# Reading the interface between a minibinder and FlgJ

The starting design is a 65-residue minibinder whose two helices and connecting loop lie against the flagellum-specific peptidoglycan hydrolase FlgJ from Sphingobacterium.

Starting design: DEEEKEEIRMLMKMLKKALKIIEKQKKQVKFYSPMNDGELKRAIKVLKAFKKIAKAQLEELKKML

Target: MNFKTLKNYVAVLILIVSSYATASAQSNQFYIDKYSPVAQEMMQEHGVPASVILAIAMHESAHGNSKIAKNLNNHFGIKGKNNSKVINSAYKGYKSVLDSYNDFISLVKRKKTTTPLFEENRGQNYKAWVGALAKAGYSRTKDWSAKVIKTIEMYDLDSFDKNPTTISRKLTASK

The two are predicted to dock like this:
Amino acid sequence: MNFKTLKNYVAVLILIVSSYATASAQSNQFYIDKYSPVAQEMMQEHGVPASVILAIAMHESAHGNSKIAKNLNNHFGIKGKNNSKVINSAYKGYKSVLDSYNDFISLVKRKKTTTPLFEENRGQNYKAWVGALAKAGYSRTKDWSAKVIKTIEMYDLDSFDKNPTTISRKLTASK
Amino acid sequence: DEEEKEEIRMLMKMLKKALKIIEKQKKQVKFYSPMNDGELKRAIKVLKAFKKIAKAQLEELKKML
């Protein structure tokens, strides 16, 4: 192979690698920016910490990039029926991503291990919430809880839990 | 020729940087990859292929020095 031809192949590879890396980095932060308001609203309404909602969604959907996220709007890996013509999957299909977020909240509410947390740990103590979901068998993956907690720490997602205090005080005052 | 050899050394440096980027991306994909997601498994396979190509291009450039 002559140098001119090799130089062109090197340039193409560098362009492909750089474009791939840029797209991946933007995907992570883009997901957080897009869905943190939804997660915070659901925390205020239902009590599940926004950090827990976001970290599980990011882990189960690969930041919205998995096949089940793209084709079924399923960000939480919840199993059920779907009408997809694109993938053959045991995962539940949703009309919207927000529907999968609502279904996740319903699933968390049905777990016996989370019941005390809804009473005593609304919007706080994300390690207890992740632990309760792991105990309820949310995932069969051995290190699932550790990976979810690592995601919270890596992106400082617990900062989204701290902002609801003003809204909580406002609701109490209006009573 | 000396000008060409300087260009070869620059391209080798750029390929070494690309290899570091590839390793970083492999680590990120493995961290977030569900075991049952074929698309994410394919992403790792693609990154391994980029690594092989980059290493082969480095060896070819070394032969031209």

Both binder helices follow a largely hydrophobic target helix, from Phe3 to Ser24. Around the binder's loop, Phe31 and Tyr32 reach another patch, including target His63 and Lys150. All structures and changes in binding described here are computed, not measured.

## Glutamate in place of Gln25

Gln25, in the binder's first helix, touches target Ala21 and hydrogen-bonds to Ser24. What does a charged counterpart do?

Predicted affinity increases, and this variant becomes the current lead. Glu25 keeps both interactions and also lies against target Tyr20, which may account for the gain.

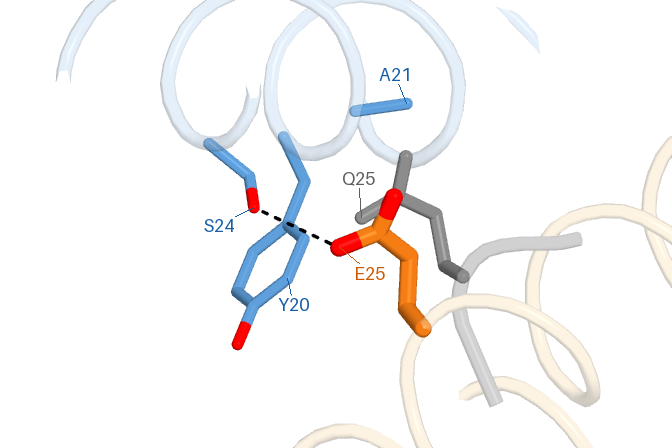
Glutamate (orange) in place of Gln25 (gray), with target Tyr20, Ala21 and Ser24 (blue). Throughout, dashed lines are the polar contacts of just the one model drawn; some don't hold up in repeat predictions, and the text doesn't count them.

## Threonine in place of Ile21, leucine in place of Phe31

In the first helix, Ile21 touches target Val17, while Phe31 now meets target His59, Lys147 and Lys150. How do smaller residues fare?

The calculation favors the pair, and both are kept. Thr21 stays on Val17. Leu31 touches target Lys147, Lys150 and Met154, and the backbones of binder Leu31 and Lys30 hydrogen-bond to target His59 and Lys147, respectively. A closer fit seems plausible, though neither swap is isolated.

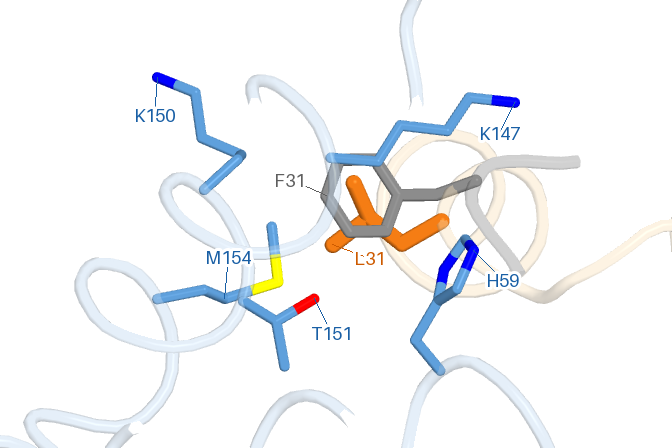
Leucine in place of Phe31, near target His59, Lys147, Lys150 and Met154.

## Leucine in place of Ile53, tyrosine in place of Gln57

On the second helix, Ile53 touches target Leu13. Gln57 meets target Leu6, Val10 and Leu13 and hydrogen-bonds to Tyr9's backbone. Does reshaping this face matter?

Predicted affinity is about the same, so the current lead stands. Leu53 retains its contact, while Tyr57 trades the hydrogen bond for packing against Tyr9, perhaps an even exchange.

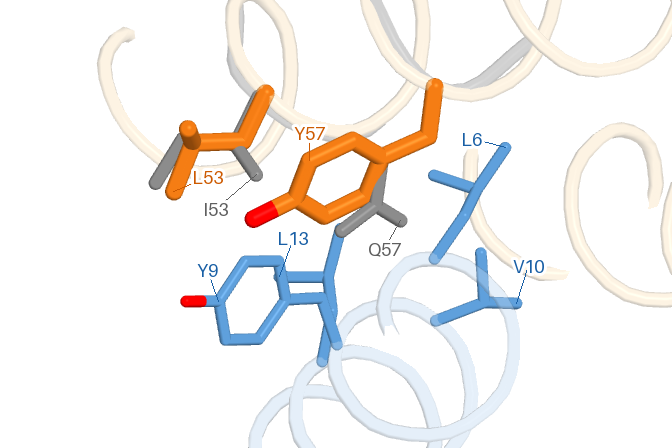
Leucine and tyrosine in place of Ile53 and Gln57, near target Leu6, Tyr9, Val10 and Leu13.

## Proline in place of Tyr32, lysine in place of Ile53

Loop residue Tyr32 touches target Ala62 and hydrogen-bonds to His63; Ile53 rests on target Leu13. What follows from replacing both?

The variant ranks far worse, and its position on the target is uncertain. Proline may distort the loop, and lysine brings charge to a nonpolar contact.

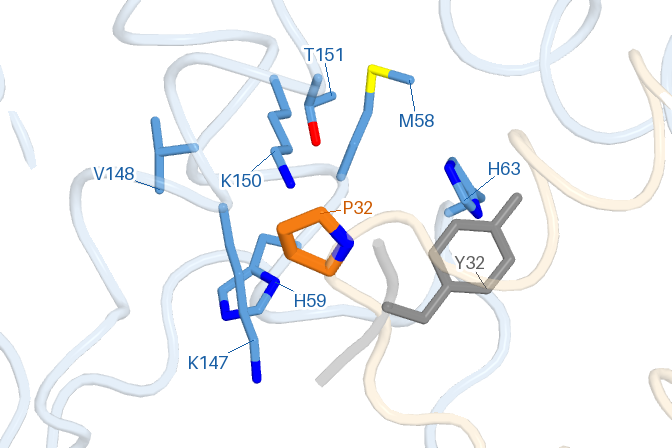
Proline in place of Tyr32, near target His59, His63 and Lys147.

## Arginine in place of Leu11, aspartate in place of Glu25

First-helix Leu11 sits among target Phe3, Lys7 and Val10, while Glu25 reaches target Tyr20, Ala21 and Ser24. What do a new charge and a shorter acid do?

Predicted affinity decreases sharply, with no reliable placement. Arginine probably suits the hydrophobic site poorly, and aspartate may fall short of its partners.

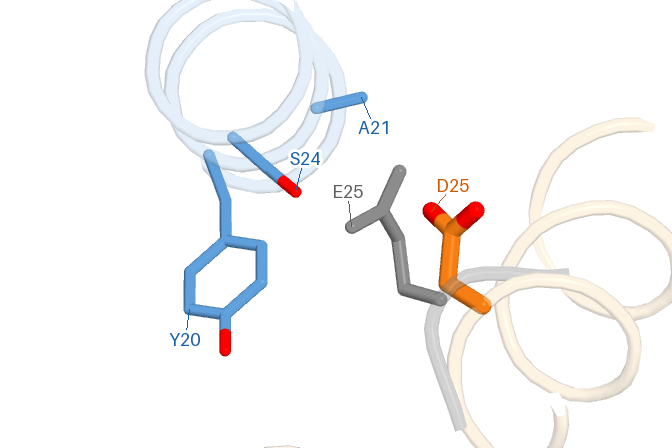
Aspartate in place of Glu25, overlaid on the earlier pose near target Tyr20, Ala21 and Ser24.

## Glutamine in place of Leu15, phenylalanine in place of Glu25

Leu15 touches target Val10, and Glu25 hydrogen-bonds to target Ser24. What if these first-helix sites trade polarity?

The variant is predicted to bind far more weakly. Gln15 only grazes the target, and Phe25 keeps target Tyr20 and Ala21 without the hydrogen bond. Lost packing at position 15 or bulk at 25 could be responsible.

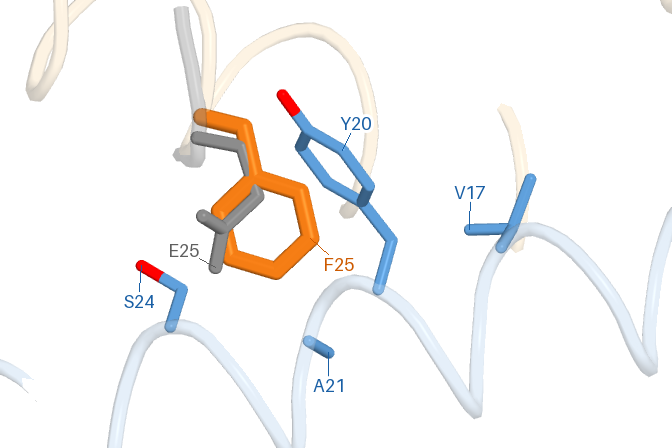
Phenylalanine in place of Glu25, near target Val17, Tyr20, Ala21 and Ser24.

## Glycine in place of Ser33, methionine in place of Phe50

Loop residue Ser33 hydrogen-bonds to target His59 and Glu60; second-helix Phe50 covers target Ile16, Val17 and Tyr20. How does added flexibility play out?

Predicted affinity is higher, and both swaps join the current lead. Gly33 keeps only the backbone bond to His59, while Met50 covers the same residues as the ring did. The contacts alone do not explain the gain.

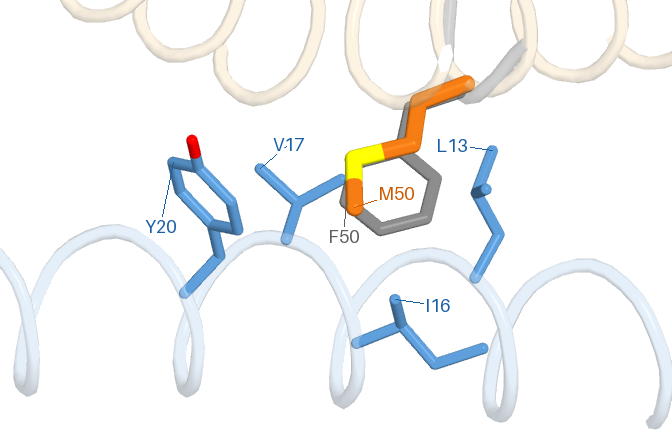
Methionine in place of Phe50, near target Leu13, Ile16, Val17 and Tyr20.

## Lysine in place of Leu11, tyrosine in place of Ile53

Leu11 contacts target Phe3, Lys7 and Val10, and Ile53 contacts target Leu13. What do charge and bulk do here?

The calculation strongly disfavors them and yields no dependable complex. Like the arginine variant, this suggests that position 11 should stay nonpolar, although tyrosine could also crowd Leu13.

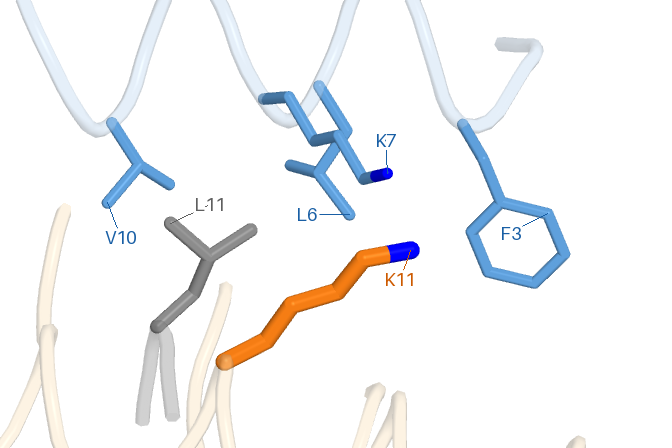
Lysine in place of Leu11, near target Phe3, Leu6, Lys7 and Val10.

## Methionine in place of Glu60

Late in the second helix, binder Glu60 leans on target Leu6. Does a nonpolar replacement make a difference?

The variant ranks about the same and is set aside. Met60 still touches Leu6, and binder Met35 picks up target Ser61. Glutamate's carbon chain may already supply enough packing.

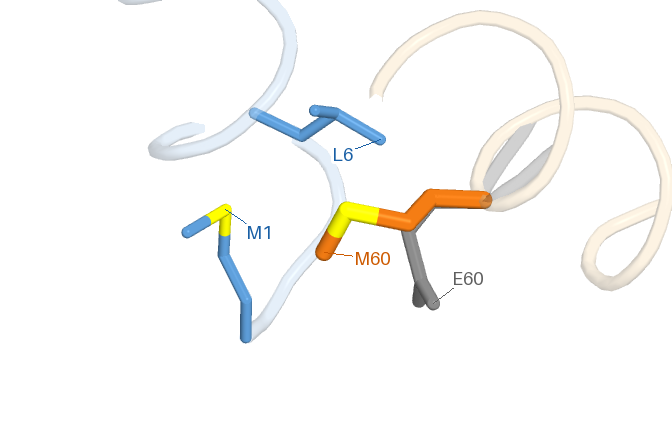
Methionine in place of binder Glu60, near target Met1 and Leu6.

## Serine in place of Gln28, lysine in place of Leu47, tyrosine in place of Glu60

These helical binder residues touch target Met154, Tyr20 and Leu6, respectively. How does the combination fare?

Predicted affinity is far lower, and no trustworthy pose emerges. Serine may be too short for Met154 and lysine a poor substitute against Tyr20, but the effects cannot be separated.

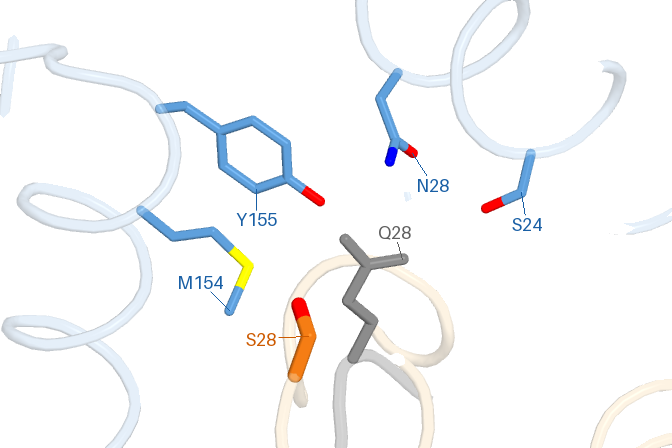
Serine in place of Gln28, overlaid on the earlier pose near target Met154 and Tyr155.

## Arginine in place of Glu39, glycine in place of Ala43

Early in the second helix, Glu39 skims target Asn65 and Ser66, and Ala43 skims target Tyr20. Do such peripheral positions matter?

The variant is predicted to bind more weakly. Arg39 approaches target Lys70, suggesting repulsion. Gly43 still brushes Tyr20 but may loosen the helix.

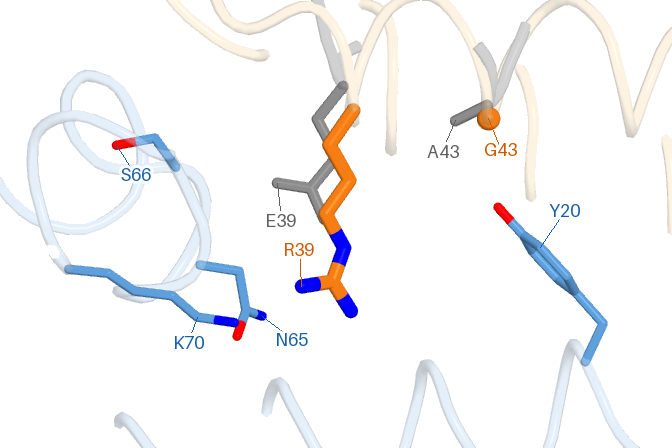
Arginine and glycine in place of Glu39 and Ala43, near target Tyr20, Asn65, Ser66 and Lys70.

## Lysine in place of Glu4, tyrosine in place of both Glu7 and Glu25

Glu4 and Glu7 touch target Phe3, Glu7 forms a salt bridge with target Lys7, and Glu25 hydrogen-bonds to target Ser24. What happens without these first-helix acids?

Predicted affinity decreases greatly. The Phe3 contacts persist and Tyr25 bonds instead to target Ala21's backbone, but the salt bridge disappears. Poorer charge pairing around Lys7 may contribute.

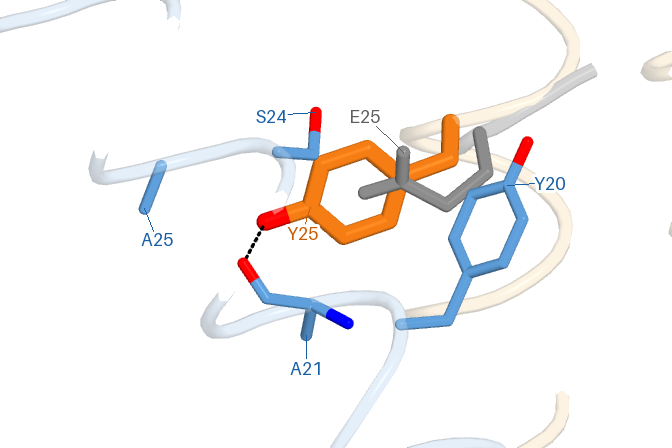
Tyrosine in place of Glu25, near target Tyr20, Ala21 and Ser24.

## Arginine in place of Leu31, glutamate in place of Asp37, serine in place of Ala54

Leu31 nestles against target Lys147, Lys150 and Met154. In the second helix, Asp37 lacks a consistent partner and Ala54 grazes target Leu13. What does greater polarity bring?

The variant ranks far worse and cannot be placed reliably. Arginine beside the target's lysines is a plausible cause, though unproven.

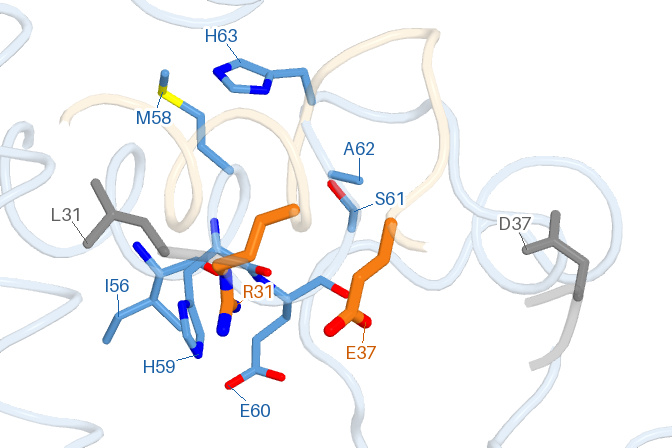
Arginine and glutamate in place of Leu31 and Asp37, overlaid on the earlier pose near target His59, Glu60 and His63.

## Proline in place of Asp37, methionine in place of both Gln57 and Glu60

Asp37 makes no lasting contact, Gln57 hydrogen-bonds to target Tyr9's backbone, and binder Glu60 touches target Leu6. How does a less polar second helix do?

It is strongly disfavored by the calculation. Both methionines pack, but the Tyr9 bond is lost, along with backbone bonds to target His59 and Lys147. Since Met60 alone is neutral, suspicion falls on Met57 or on proline disturbing the neighboring loop.

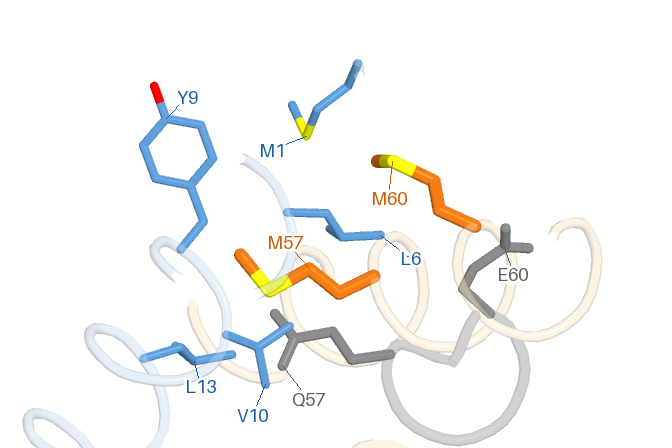
Methionines in place of binder Gln57 and Glu60, near target Leu6, Tyr9, Val10 and Leu13.

## Asparagine in place of Ala54, methionine in place of Leu61

On the second helix, Ala54 lightly contacts target Leu13, and Leu61 rests against target Phe3 and Leu6. What do longer side chains do?

Predicted affinity is much lower, with no convincing arrangement. Asparagine may fit poorly beside Leu13, or methionine may miss leucine's branched shape.

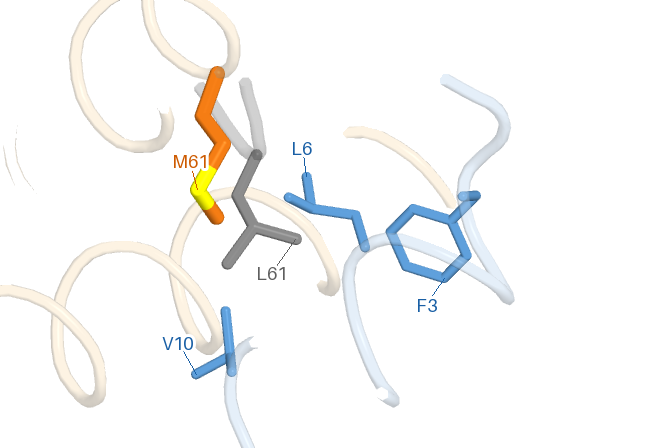
Methionine in place of Leu61, near target Phe3, Leu6 and Val10.

## Isoleucine in place of Glu25, arginine in place of Lys30, serine in place of Asn36

Glu25 hydrogen-bonds to target Ser24, Lys30's backbone bonds to target Lys147, and loop residue Asn36 has no regular partner. Where do these swaps lead?

The variant is predicted to bind more tightly and becomes the current lead. Ile25 loses the hydrogen bond but keeps target Tyr20 and Ala21, and Arg30 preserves the backbone bond. Ser36 hydrogen-bonds to the backbone of target Glu60 and Ala62, while binder Met35 gains target Ser61, Ser66 and Ala69. A better-seated loop may explain the gain, though no swap earns sole credit.

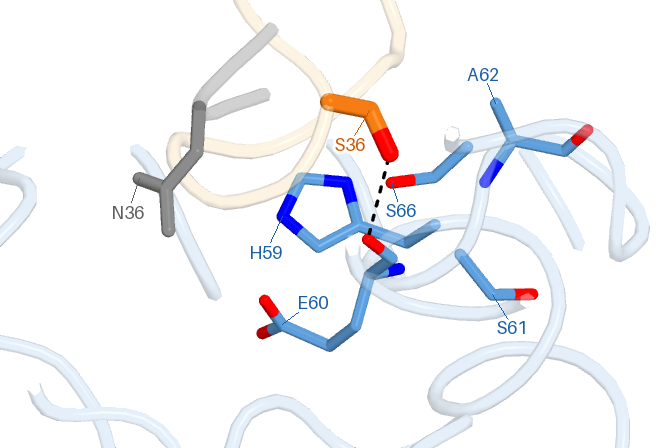
Serine in place of Asn36 near target Glu60, Ser61 and Ala62, with the old binder overlaid on the new pose.

## Glutamine in place of Glu7, phenylalanine in place of Leu15

Glu7 pairs with target Lys7, and Leu15 touches target Val10. What comes of neutralizing one and enlarging the other?

Predicted affinity decreases steeply, leaving the pose unresolved. Glutamine cannot form the salt bridge, and the ring may be too large beside Val10.

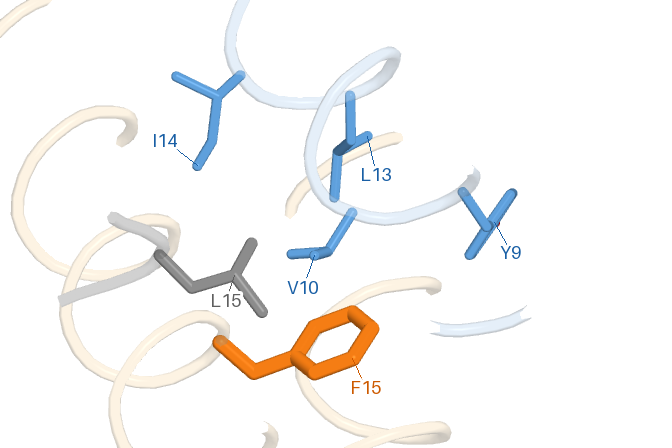
Phenylalanine in place of Leu15, near target Val10, Leu13 and Ile14.

## Histidine in place of Glu4, glutamine in place of Leu31, valine in place of Leu61

Glu4 and Leu61 both touch target Phe3, while Leu31 meets target Lys147, Lys150 and Met154. What does altering both ends of the interface do?

The variant ranks far worse, without a credible docking position. Reduced hydrophobic packing at either leucine site is a possible reason.

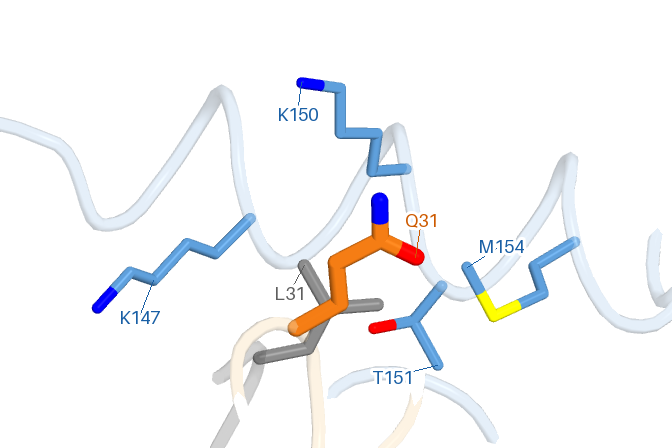
Glutamine in place of Leu31, overlaid on the earlier pose near target Lys147, Lys150 and Met154.

## What the predictions favor against FlgJ

The best design is the variant that introduces Ile25, Arg30 and Ser36, with Thr21, Leu31, Gly33 and Met50 carried forward. It ranks far better than the start, and its interface is predicted with confidence.

Final design: DEEEKEEIRMLMKMLKKALKTIEKIKKQVRLYGPMSDGELKRAIKVLKAMKKIAKAQLEELKKML

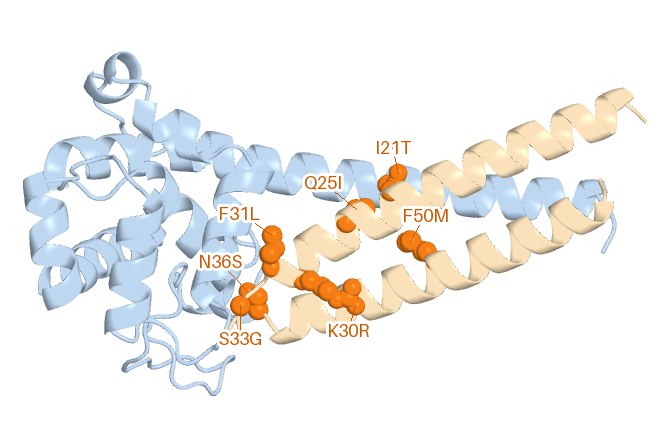
The final complex, with the target pale blue, the binder pale orange and side chains that differ from the start as orange spheres.

The predictions favor a hydrophobic face along the target helix. Binder Leu11, Leu15 and Leu61 cover the target from Phe3 to Val10, and binder Leu47, Met50 and Ile53 continue from target Leu13 to Tyr20. Alongside, Glu7 pairs with target Lys7 and Gln57 bonds to target Tyr9's backbone. Position 25 accepts medium-sized glutamate or isoleucine.

Around the loop, they favor nonpolar Leu31 beside target Met154, backbone hydrogen bonds to target His59 and Lys147, and small residues at 33 and 36 flanking an extensively packed Met35.

Disfavored variants put positive charge on the hydrophobic face or near target lysines, polar residues at 15, 31 or 54, rings at 15 or 25, or proline in or beside the loop. Those swaps all come in combinations, so each individual warning remains an inference.